The target is a Eucalyptus protein with a bifunctional inhibitor/plant lipid transfer protein/seed storage helical domain: MTRKGPSPLVTSLLVTALILSSQLAPRVEAVCDASRLLPCLPAFGSPYVQPTAECCGRLKEQQPCLCDFMKDPRYRKYVDSPRAKEILQTCQIPYPRC

The starting binder is a nanobody (VHH) of 118 residues: QVQLVETGGGLVQPGGSLKLSCAASGSTLRPLLTGWYRQAPGKQRELVATMYGDRSKYSEDSVKGRFTISRDNAKNTVYLQMNSLKPEDTAVYYCNAWYDDGGLHNYWGQGTQVTVSS

Computed backbone of the complex, before any changes:
């Protein structure tokens, strides 16, 4: 949190930054969370299972993070795949350019 | 590394019940998601029910109210309770699970046959 007795400019910047980070959705440190995509796993695991509305909503929520997931060895083979393109297309989400 | 083994299939009359089990071995981790799929002769494999972690559940419309997925963490086993069975439920039933065990991995069992006939 801010320190006691800083100059008005420092106090204003720190308070503004805290307010903006709490108002920004998603926050940088809370934006990328692959566990939010758990509702999508059935669709990733089978071409016969269409993504649900919950899955599509979670993909839209995590859309800014998809390139990070594509670079992560834990998730890359699912997110950087032809099936991922199909799922994103069904959810009307542009496939990311990384 | 994870092995899934389905049991509990068999022949049952319409209106009857079966309880399928899927025992996991080869890991002490809990799965992120488990599910049951089925494949009838001449048809594609379809999702029946899923369980996210220990509480969240999903079932396909065709089995809602009749099939219930559940989990016994002490036995590392997921179940499918199948009630009010109909001939159209006849299929091979497969267990599927997702683990984060050094990477995100998906595992399938070998299946158990369920036959519903008079």
């Amino acid at each position: 949190m801010t320190r006691k007795g800083p100059s008005p400019l420092v106090t204003s910047l720190l308070v503004t930054a805290l307010i903006l980070s709490s108002q920004l959705a998603p926050r940088v440190e809370a934006v990328c969370d692959a566990s939010r995509l758990l509702p999508c796993l059935p669709a990733f695991g089978s071409p016969y299972v269409q993504p649900t509305a919950e899955c599509c909503g979670r993909l839209k929520e995590q859309q800014p993070c998809l390139c990070d997931f594509m670079k992560d060895p834990r998730y890359r083979k699912y997110v950087d795949s032809p099936r991922a393109k199909e799922i994103l297309q069904t959810c009307q989400i542009p496939y990311p350019r990384c | 590394q994870v092995q899934l083994v389905e049991t509990g299939g068999g022949l049952v009359q319409p209106g009857g019940s079966l309880k399928l089990s899927c025992a996991a071995s080869g890991s002490t981790l809990r799965p992120l998601l488990t599910g049951w799929y089925r494949q009838a002769p001449g048809k594609q494999r379809e999702l029946v029910a899923t369980m996210y972690g220990d509480r969240s559940k999903y079932s396909e419309d065709s089995v809602k109210g009749r099939f219930t997925i559940s989990r016994d963490n002490a036995k590392n086993t997921v179940y499918l309770q199948m009630n009010s069975l109909k001939p159209e439920d006849t299929a091979v039933y497969y267990c599927n699970a997702w683990y984060d065990d050094g990477g995100l991995h998906n595992y399938w069992g070998q299946g158990t046959q369920v036959t519903v006939s008079s």

Residues are numbered sequentially along each chain, not by an antibody convention. Structures and binding changes alike come from computer prediction rather than measurement.

The site on the target is largely helical and nonpolar, comprising L38, L41, P42, F44, G45 and Y78, with Y48, V49 and Y75 contributed by loops. Its charged residues include E54, R74 and K77.

In the starting binder, CDR1 rests L32 against target L38 and L33 against target L41 and P42, while Y52 of CDR2 meets target P39. In CDR3, W98 spans target L41, F44, G45 and Y78, and L104 lies against target Y75 and Y78, hydrogen bonding to the latter through its backbone. Framework residues Q44 and L47 touch target Y48 and V49, respectively. Each mutant is made from and compared with the best design so far, called the reference.

The first mutant changes H to N at position 105, in CDR3, and is predicted to improve binding greatly. The histidine only grazes target Y78, and the asparagine grazes target K77 and Y78. In later models of the reference its amide forms a hydrogen bond to K77, which may help, but the contacts do not explain so large a gain. This mutant becomes the reference.

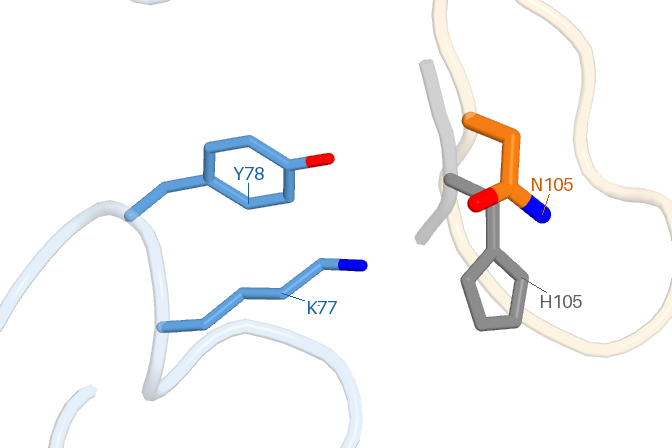
H to N at binder position 105 near target K77 and Y78, with the old side chain gray, the new one orange and target residues blue. In every panel, a dashed line is a polar contact in that particular model; the description keeps to bonds found in a majority of the models.

Changing N to L at position 106, also in CDR3, increases predicted affinity. The asparagine has no lasting contact with the target, whereas leucine settles against target G45. Glycine leaves the helix backbone exposed, and a nonpolar side chain plausibly covers it well. CDR2 also shifts: binder K57 gains a salt bridge to target E54, binder R55 approaches the like charge of target R58, and binder Y58 leaves target T52. The edit is carried forward, so the reference now has N105 and L106.

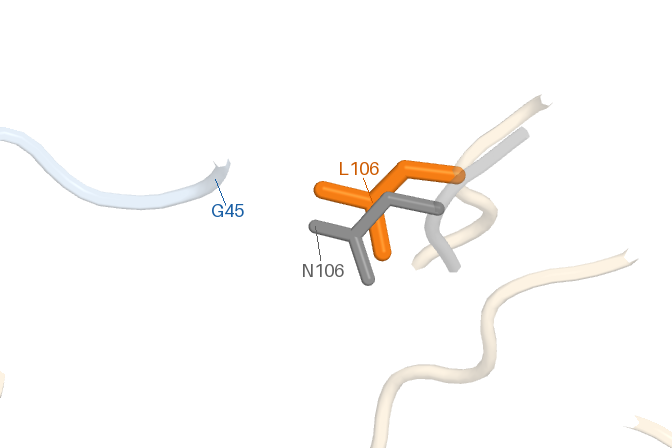
N to L at binder position 106, with target G45.

The next mutant combines K to N at position 57, W to G at position 98 and L to M at position 104. It ranks far lower, and the reference stands. The mutant cannot be placed reliably on the target, so only the old contacts can be read: binder K57 pairs with target E54, W98 covers target L41, G45 and Y78, and L104 holds target Y78. Removing the whole indole ring is a likely cost, although the edits are not separated here.

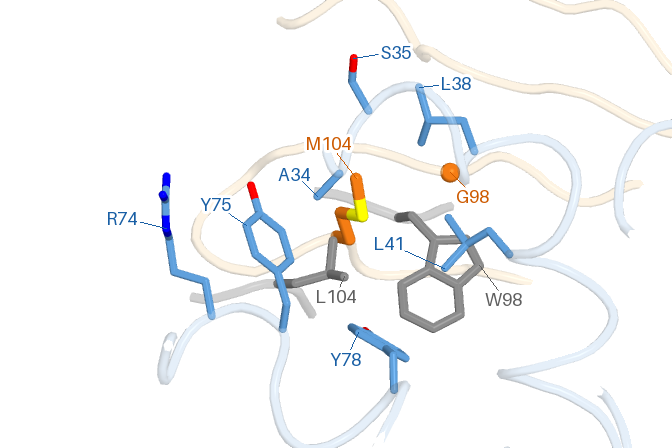
L to M at binder position 104 and W to G at 98, with target A34, S35, L38, L41, R74, Y75 and Y78.

Together, Y to V at position 52, R to W at position 55 and W to M at position 98 are predicted to be severely damaging. In the reference, binder Y52 lies on target L38 and P39 and hydrogen bonds to target E54, which also forms a salt bridge with binder R55. The edits remove that hydroxyl and that charge, and replace the flat ring at 98 with a flexible chain. Any of these could matter, and no dependable model of the complex emerges to distinguish them.

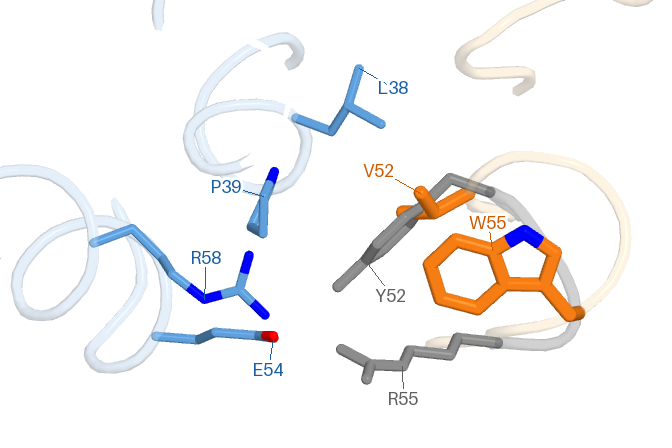
Y to V at binder position 52 and R to W at 55, overlaid on the reference pose, with target L38, P39, E54 and R58.

On its own, R to G at position 55 is expected to reduce affinity. Glycine gives up the salt bridge to target E54, and binder Y52 and K57 lose their polar links to the same glutamate. Any relief from repulsion by target R58 apparently fails to compensate. An edit can thus disturb its neighbors' contacts, perhaps in this case by loosening the CDR2 loop.

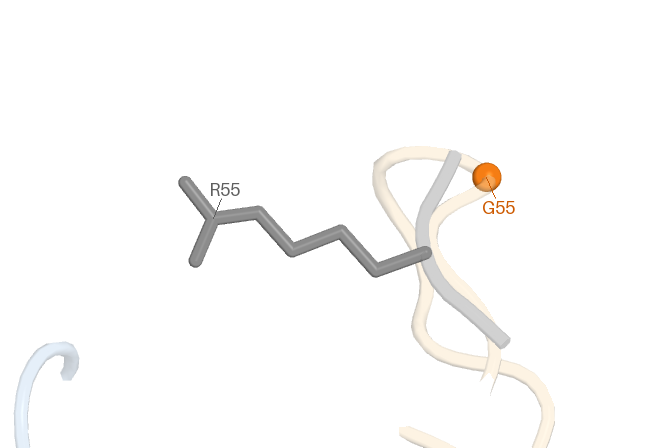
R to G at binder position 55, with the old binder overlaid on the new pose.

With W to L at position 98 as the only edit, predicted affinity decreases sharply. The binder no longer has a well-defined position on the target. Leucine is hydrophobic but much smaller than tryptophan, which suggests that nonpolar character is not enough and that reaching across target L41, G45 and Y78 takes a broad ring.

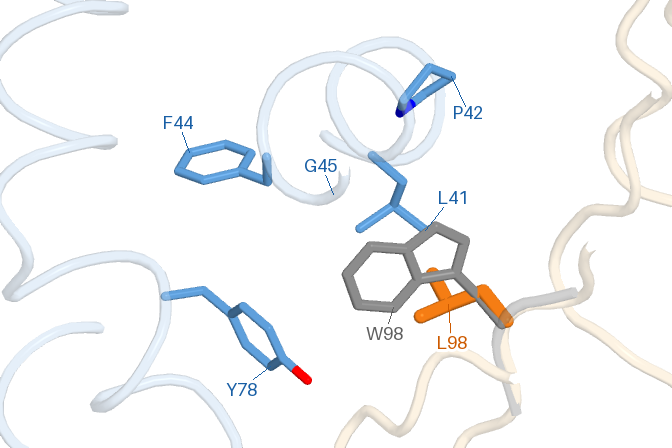
W to L at binder position 98, overlaid on the reference pose, with target L41, P42, F44, G45 and Y78.

A mutant with Y to N at position 58, N to S at position 105 and L to N at position 106 ranks lower. Binder position 58 has no steady partner with either residue. Serine 105 lacks the hydrogen bond to target K77, and asparagine 106 exchanges the contact with target G45 for a glancing one with target Y78. Binder Y52 also slips off target L38. The result agrees with the earlier benefit of L106, though the other edits may share the cost.

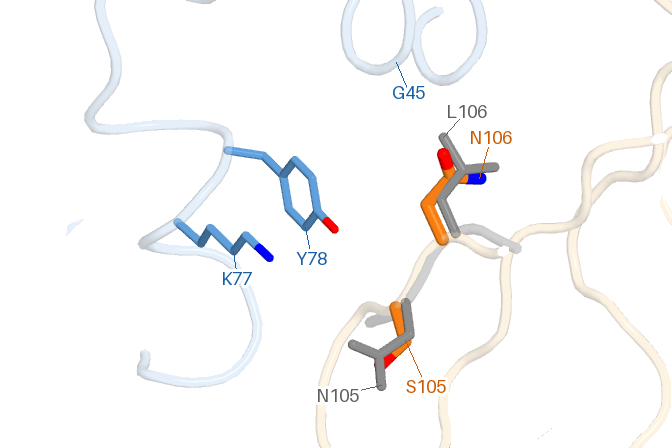
L to N at binder position 106 and N to S at 105, with target G45, K77 and Y78.

Combining R to G at position 55, K to M at position 57 and N to S at position 105 is predicted to impair binding. The salt bridges to target E54 disappear, since neither glycine nor methionine carries a charge, as does the hydrogen bond from binder Y52. Serine 105 skims target Y78 instead of bonding to target K77, and binder L33 leaves target P42. Removing R55 is already unfavorable alone, so the share of the other edits is unclear.

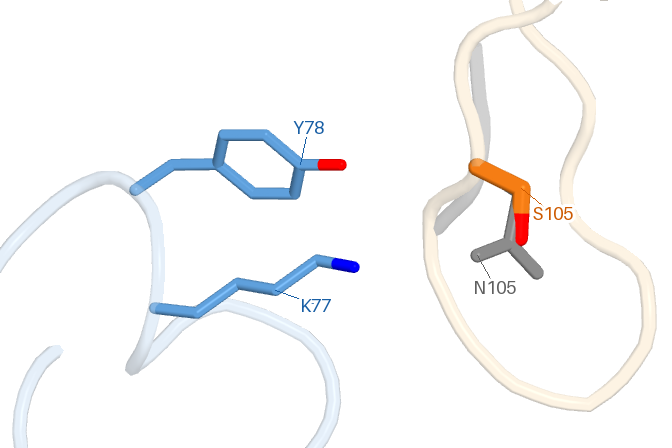
N to S at binder position 105, with target K77 and Y78.

The edits L to Y at position 33, Y to D at position 52 and L to F at position 106 are together expected to reduce affinity greatly. Tyrosine 33 keeps target P42 but trades target L41 for L38. Aspartate 52 hardly reaches L38 and puts a negative charge where tyrosine bonded to the acidic target E54, and the salt bridge from binder K57 is lost too. Phenylalanine 106 contacts target G45 and Y78, while binder Y37 and W98 gain target V49 and F44, respectively. This added packing seems unable to offset the disruption in CDR1 and CDR2.

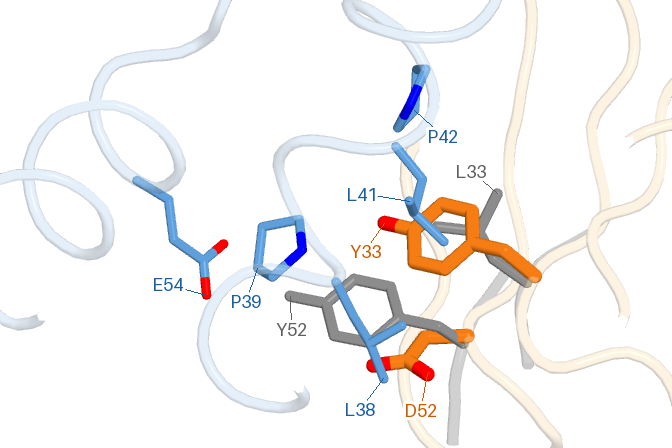
L to Y at binder position 33 and Y to D at 52, with target L38, P39, L41, P42 and E54.

The single edit K to N at position 57 ranks far lower. Asparagine is short and neutral, and the salt bridge to target E54 goes with nothing to replace it. That loss may contribute, but it does not explain the size of the drop, since the earlier mutant with methionine here also lacks the bridge and suffers less.

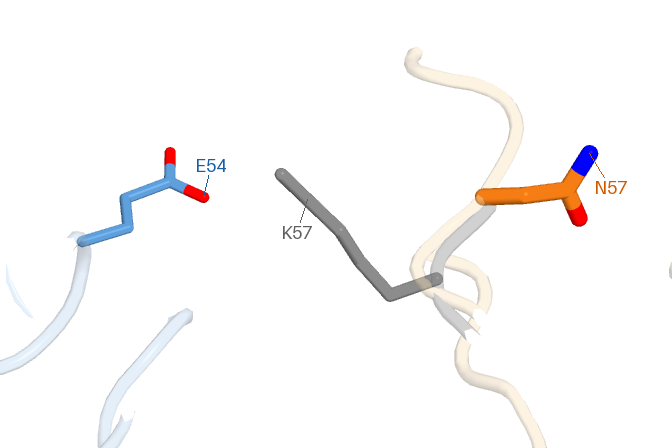
K to N at binder position 57, with target E54.

Predicted affinity decreases steeply with Y to N at position 52, W to L at position 98 and L to Y at position 106. The modelled complex is too uncertain to show what replaces the old contacts with target L38, P39, L41, G45, E54 and Y78. Leucine at 98 is very costly alone, so this mutant says little about the other two edits.

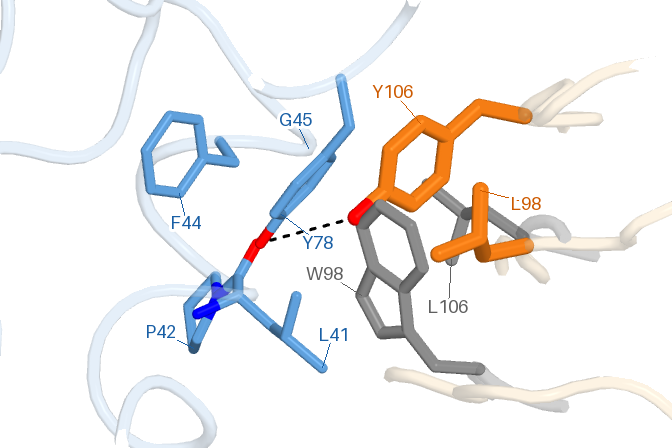
L to Y at binder position 106 and W to L at 98, with target L41, P42, F44, G45 and Y78.

Changing Y to I at position 58 is predicted to be tolerated, with essentially no change, and the reference is kept. Neither side chain engages the target steadily. The model does lose the salt bridge from binder K57 to target E54 and the contact of binder L106 with target G45, a warning against treating either interaction as indispensable.

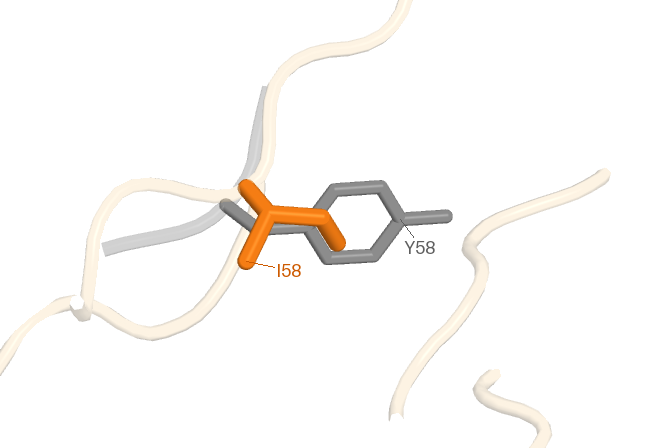
Y to I at binder position 58.

The edit W to Y at position 98 is predicted to impair binding severely. Tyrosine still lies against target L41 and Y78, and it hydrogen bonds to the backbone of target L41 and G45, while the backbone of binder L104 gains a bond to target K77. The nonpolar contact with G45 is gone, however. A reasonable inference is that this patch favors the wider indole surface, and that the new bonds do not repay the cost of taking a hydroxyl out of water.

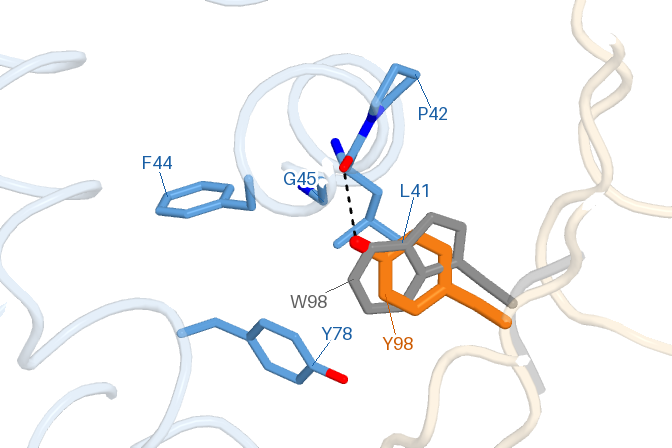
W to Y at binder position 98, with target L41, P42, F44, G45 and Y78.

A mutant carrying L to Q at position 33, G to F at position 103 and L to G at position 104 ranks far lower. It yields no trustworthy bound arrangement. The edits put a polar group where leucine meets target L41 and P42, add bulk at a glycine with no steady partner, and remove the side chain that rests on target Y78. Lost nonpolar contact and an altered CDR3 shape are both plausible causes.

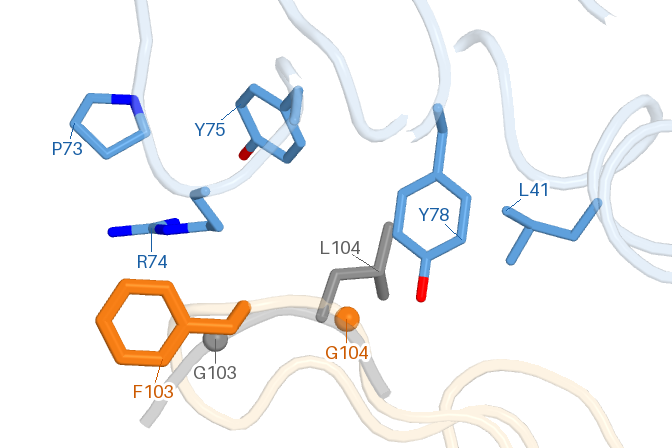
L to G at binder position 104 and G to F at 103, overlaid on the reference pose, with target L41, P73, R74, Y75 and Y78.

Making L to F at position 33, D to G at position 100 and L to V at position 106 is predicted to be highly damaging. Here too the binder's placement is unresolved. Phenylalanine may crowd target L41 and P42, valine may fall short of target G45, and glycine may loosen CDR3 where aspartate only brushes target R74. None of these possibilities is tested alone.

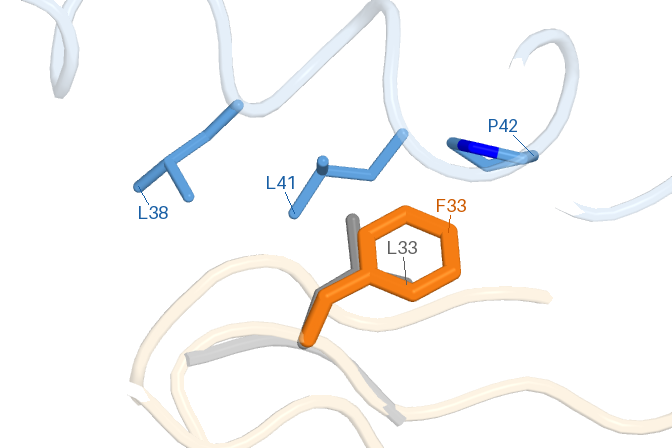
L to F at binder position 33, overlaid on the reference pose, with target L38, L41 and P42.

The combination of Y to T at position 52, Y to K at position 58 and D to L at position 100 is expected to enhance affinity. Threonine 52 gives up the tyrosine's contacts with target L38, P39 and E54, and binder L32 also leaves L38. Lysine 58 now forms the salt bridge to E54 in place of binder K57, and binder R55 no longer sits near the positive target R58.

In CDR3, leucine 100 only skims target Y75, but binder W98 gains target F44, and binder L104 gains target Y75 and a backbone-to-backbone hydrogen bond with target R74. The binder appears to seat CDR3 more fully while keeping a partner for E54. No single edit can take the credit, and all three pass into the new reference.

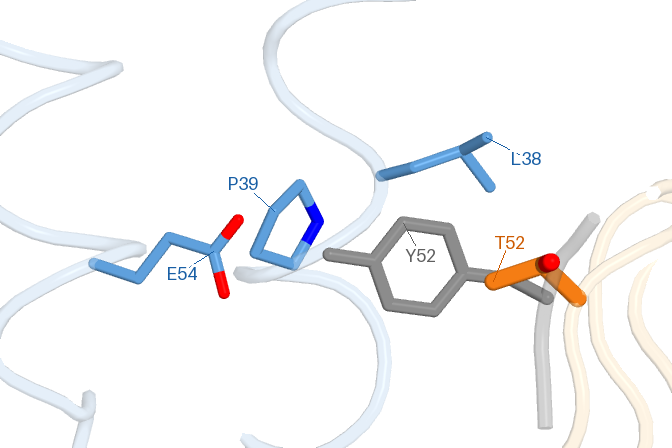
Y to T at binder position 52, with target L38, P39 and E54.

Reverting N to H at position 105 leaves predicted affinity about the same, and the reference keeps asparagine. Histidine loses the hydrogen bond to target K77 and makes only light contact with target Y78. The opposite edit brought a large predicted gain in the starting binder, so the value of N105 seems to depend on the surrounding sequence.

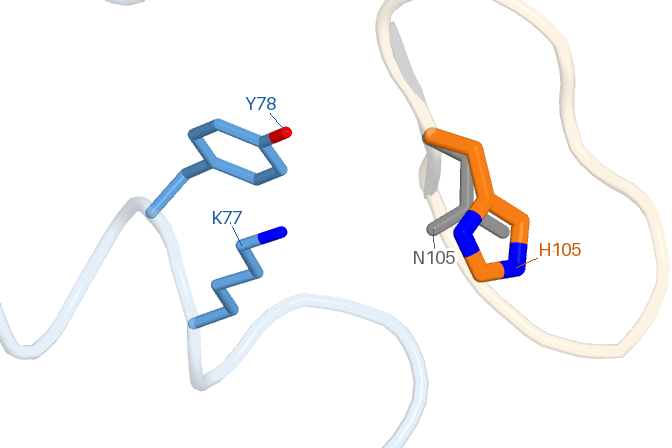
N to H at binder position 105, with target K77 and Y78.

A mutant with K to I at position 58, L to D at position 100 and L to N at position 106 ranks lower. Isoleucine cannot pair with target E54, and asparagine 106 leaves target G45. Salt bridges form instead between binder D100 and target R74 and between binder R55 and target E54, while binder L32 and L47 gain target L38 and P42, respectively. Yet binder W98 loses target F44, and L104 loses its backbone bond to target R74. The fit of CDR3 may matter more than the added charge pairs.

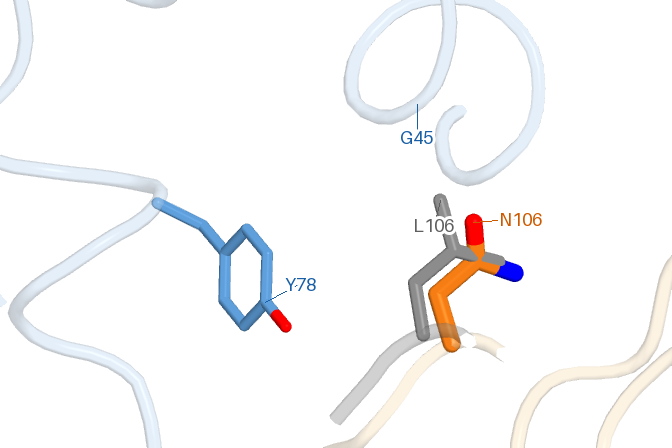
L to N at binder position 106, with target G45 and Y78.

The best design overall differs from the start by T52, K58, L100, N105 and L106. It ranks far higher than the starting binder, and its interface is predicted with confidence.

Its sequence is: QVQLVETGGGLVQPGGSLKLSCAASGSTLRPLLTGWYRQAPGKQRELVATMTGDRSKKSEDSVKGRFTISRDNAKNTVYLQMNSLKPEDTAVYYCNAWYLDGGLNLYWGQGTQVTVSS

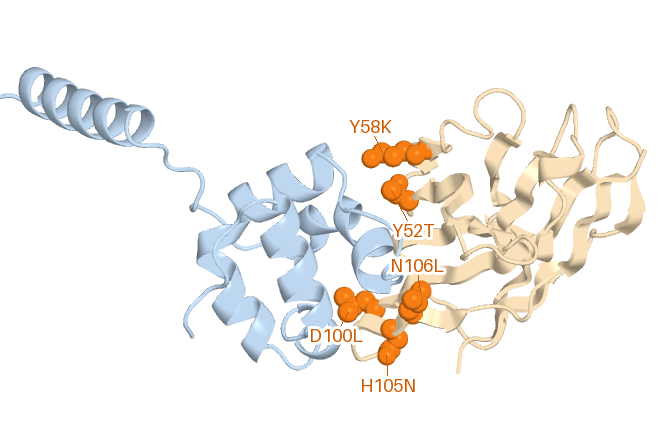
The whole final complex, with the target pale blue, the binder pale orange and the side chains that differ from the start as orange spheres.

Against this target, the predictions favor a nonpolar core built around binder W98, whose broad ring covers target L41, F44, G45 and Y78. Leucines surround it: binder L33 on target L41 and P42, L104 on target Y75 and Y78 with its backbone bonded to target R74, and L106 on target G45. Of these leucines, only L106 is supported by an isolated edit. Framework Q44 and L47 extend the interface to target Y48 and V49 but are untested.

Beside this core, the predictions favor a positive CDR2 side chain facing target E54, supplied in the best design by K58, which arrives together with T52 and L100. Binder R55 and K57 are worth retaining, since replacing either alone lowers predicted affinity in an earlier reference. Asparagine at 105 offers a hydrogen bond to target K77, though histidine does about as well in the final setting.

The predictions argue against smaller residues at 98, even tyrosine, against stripping positive charge from CDR2, and against combinations that replace binder L33 or L104. Extra hydrogen bonds or salt bridges are not expected to help when they come at the expense of the nonpolar fit of CDR3.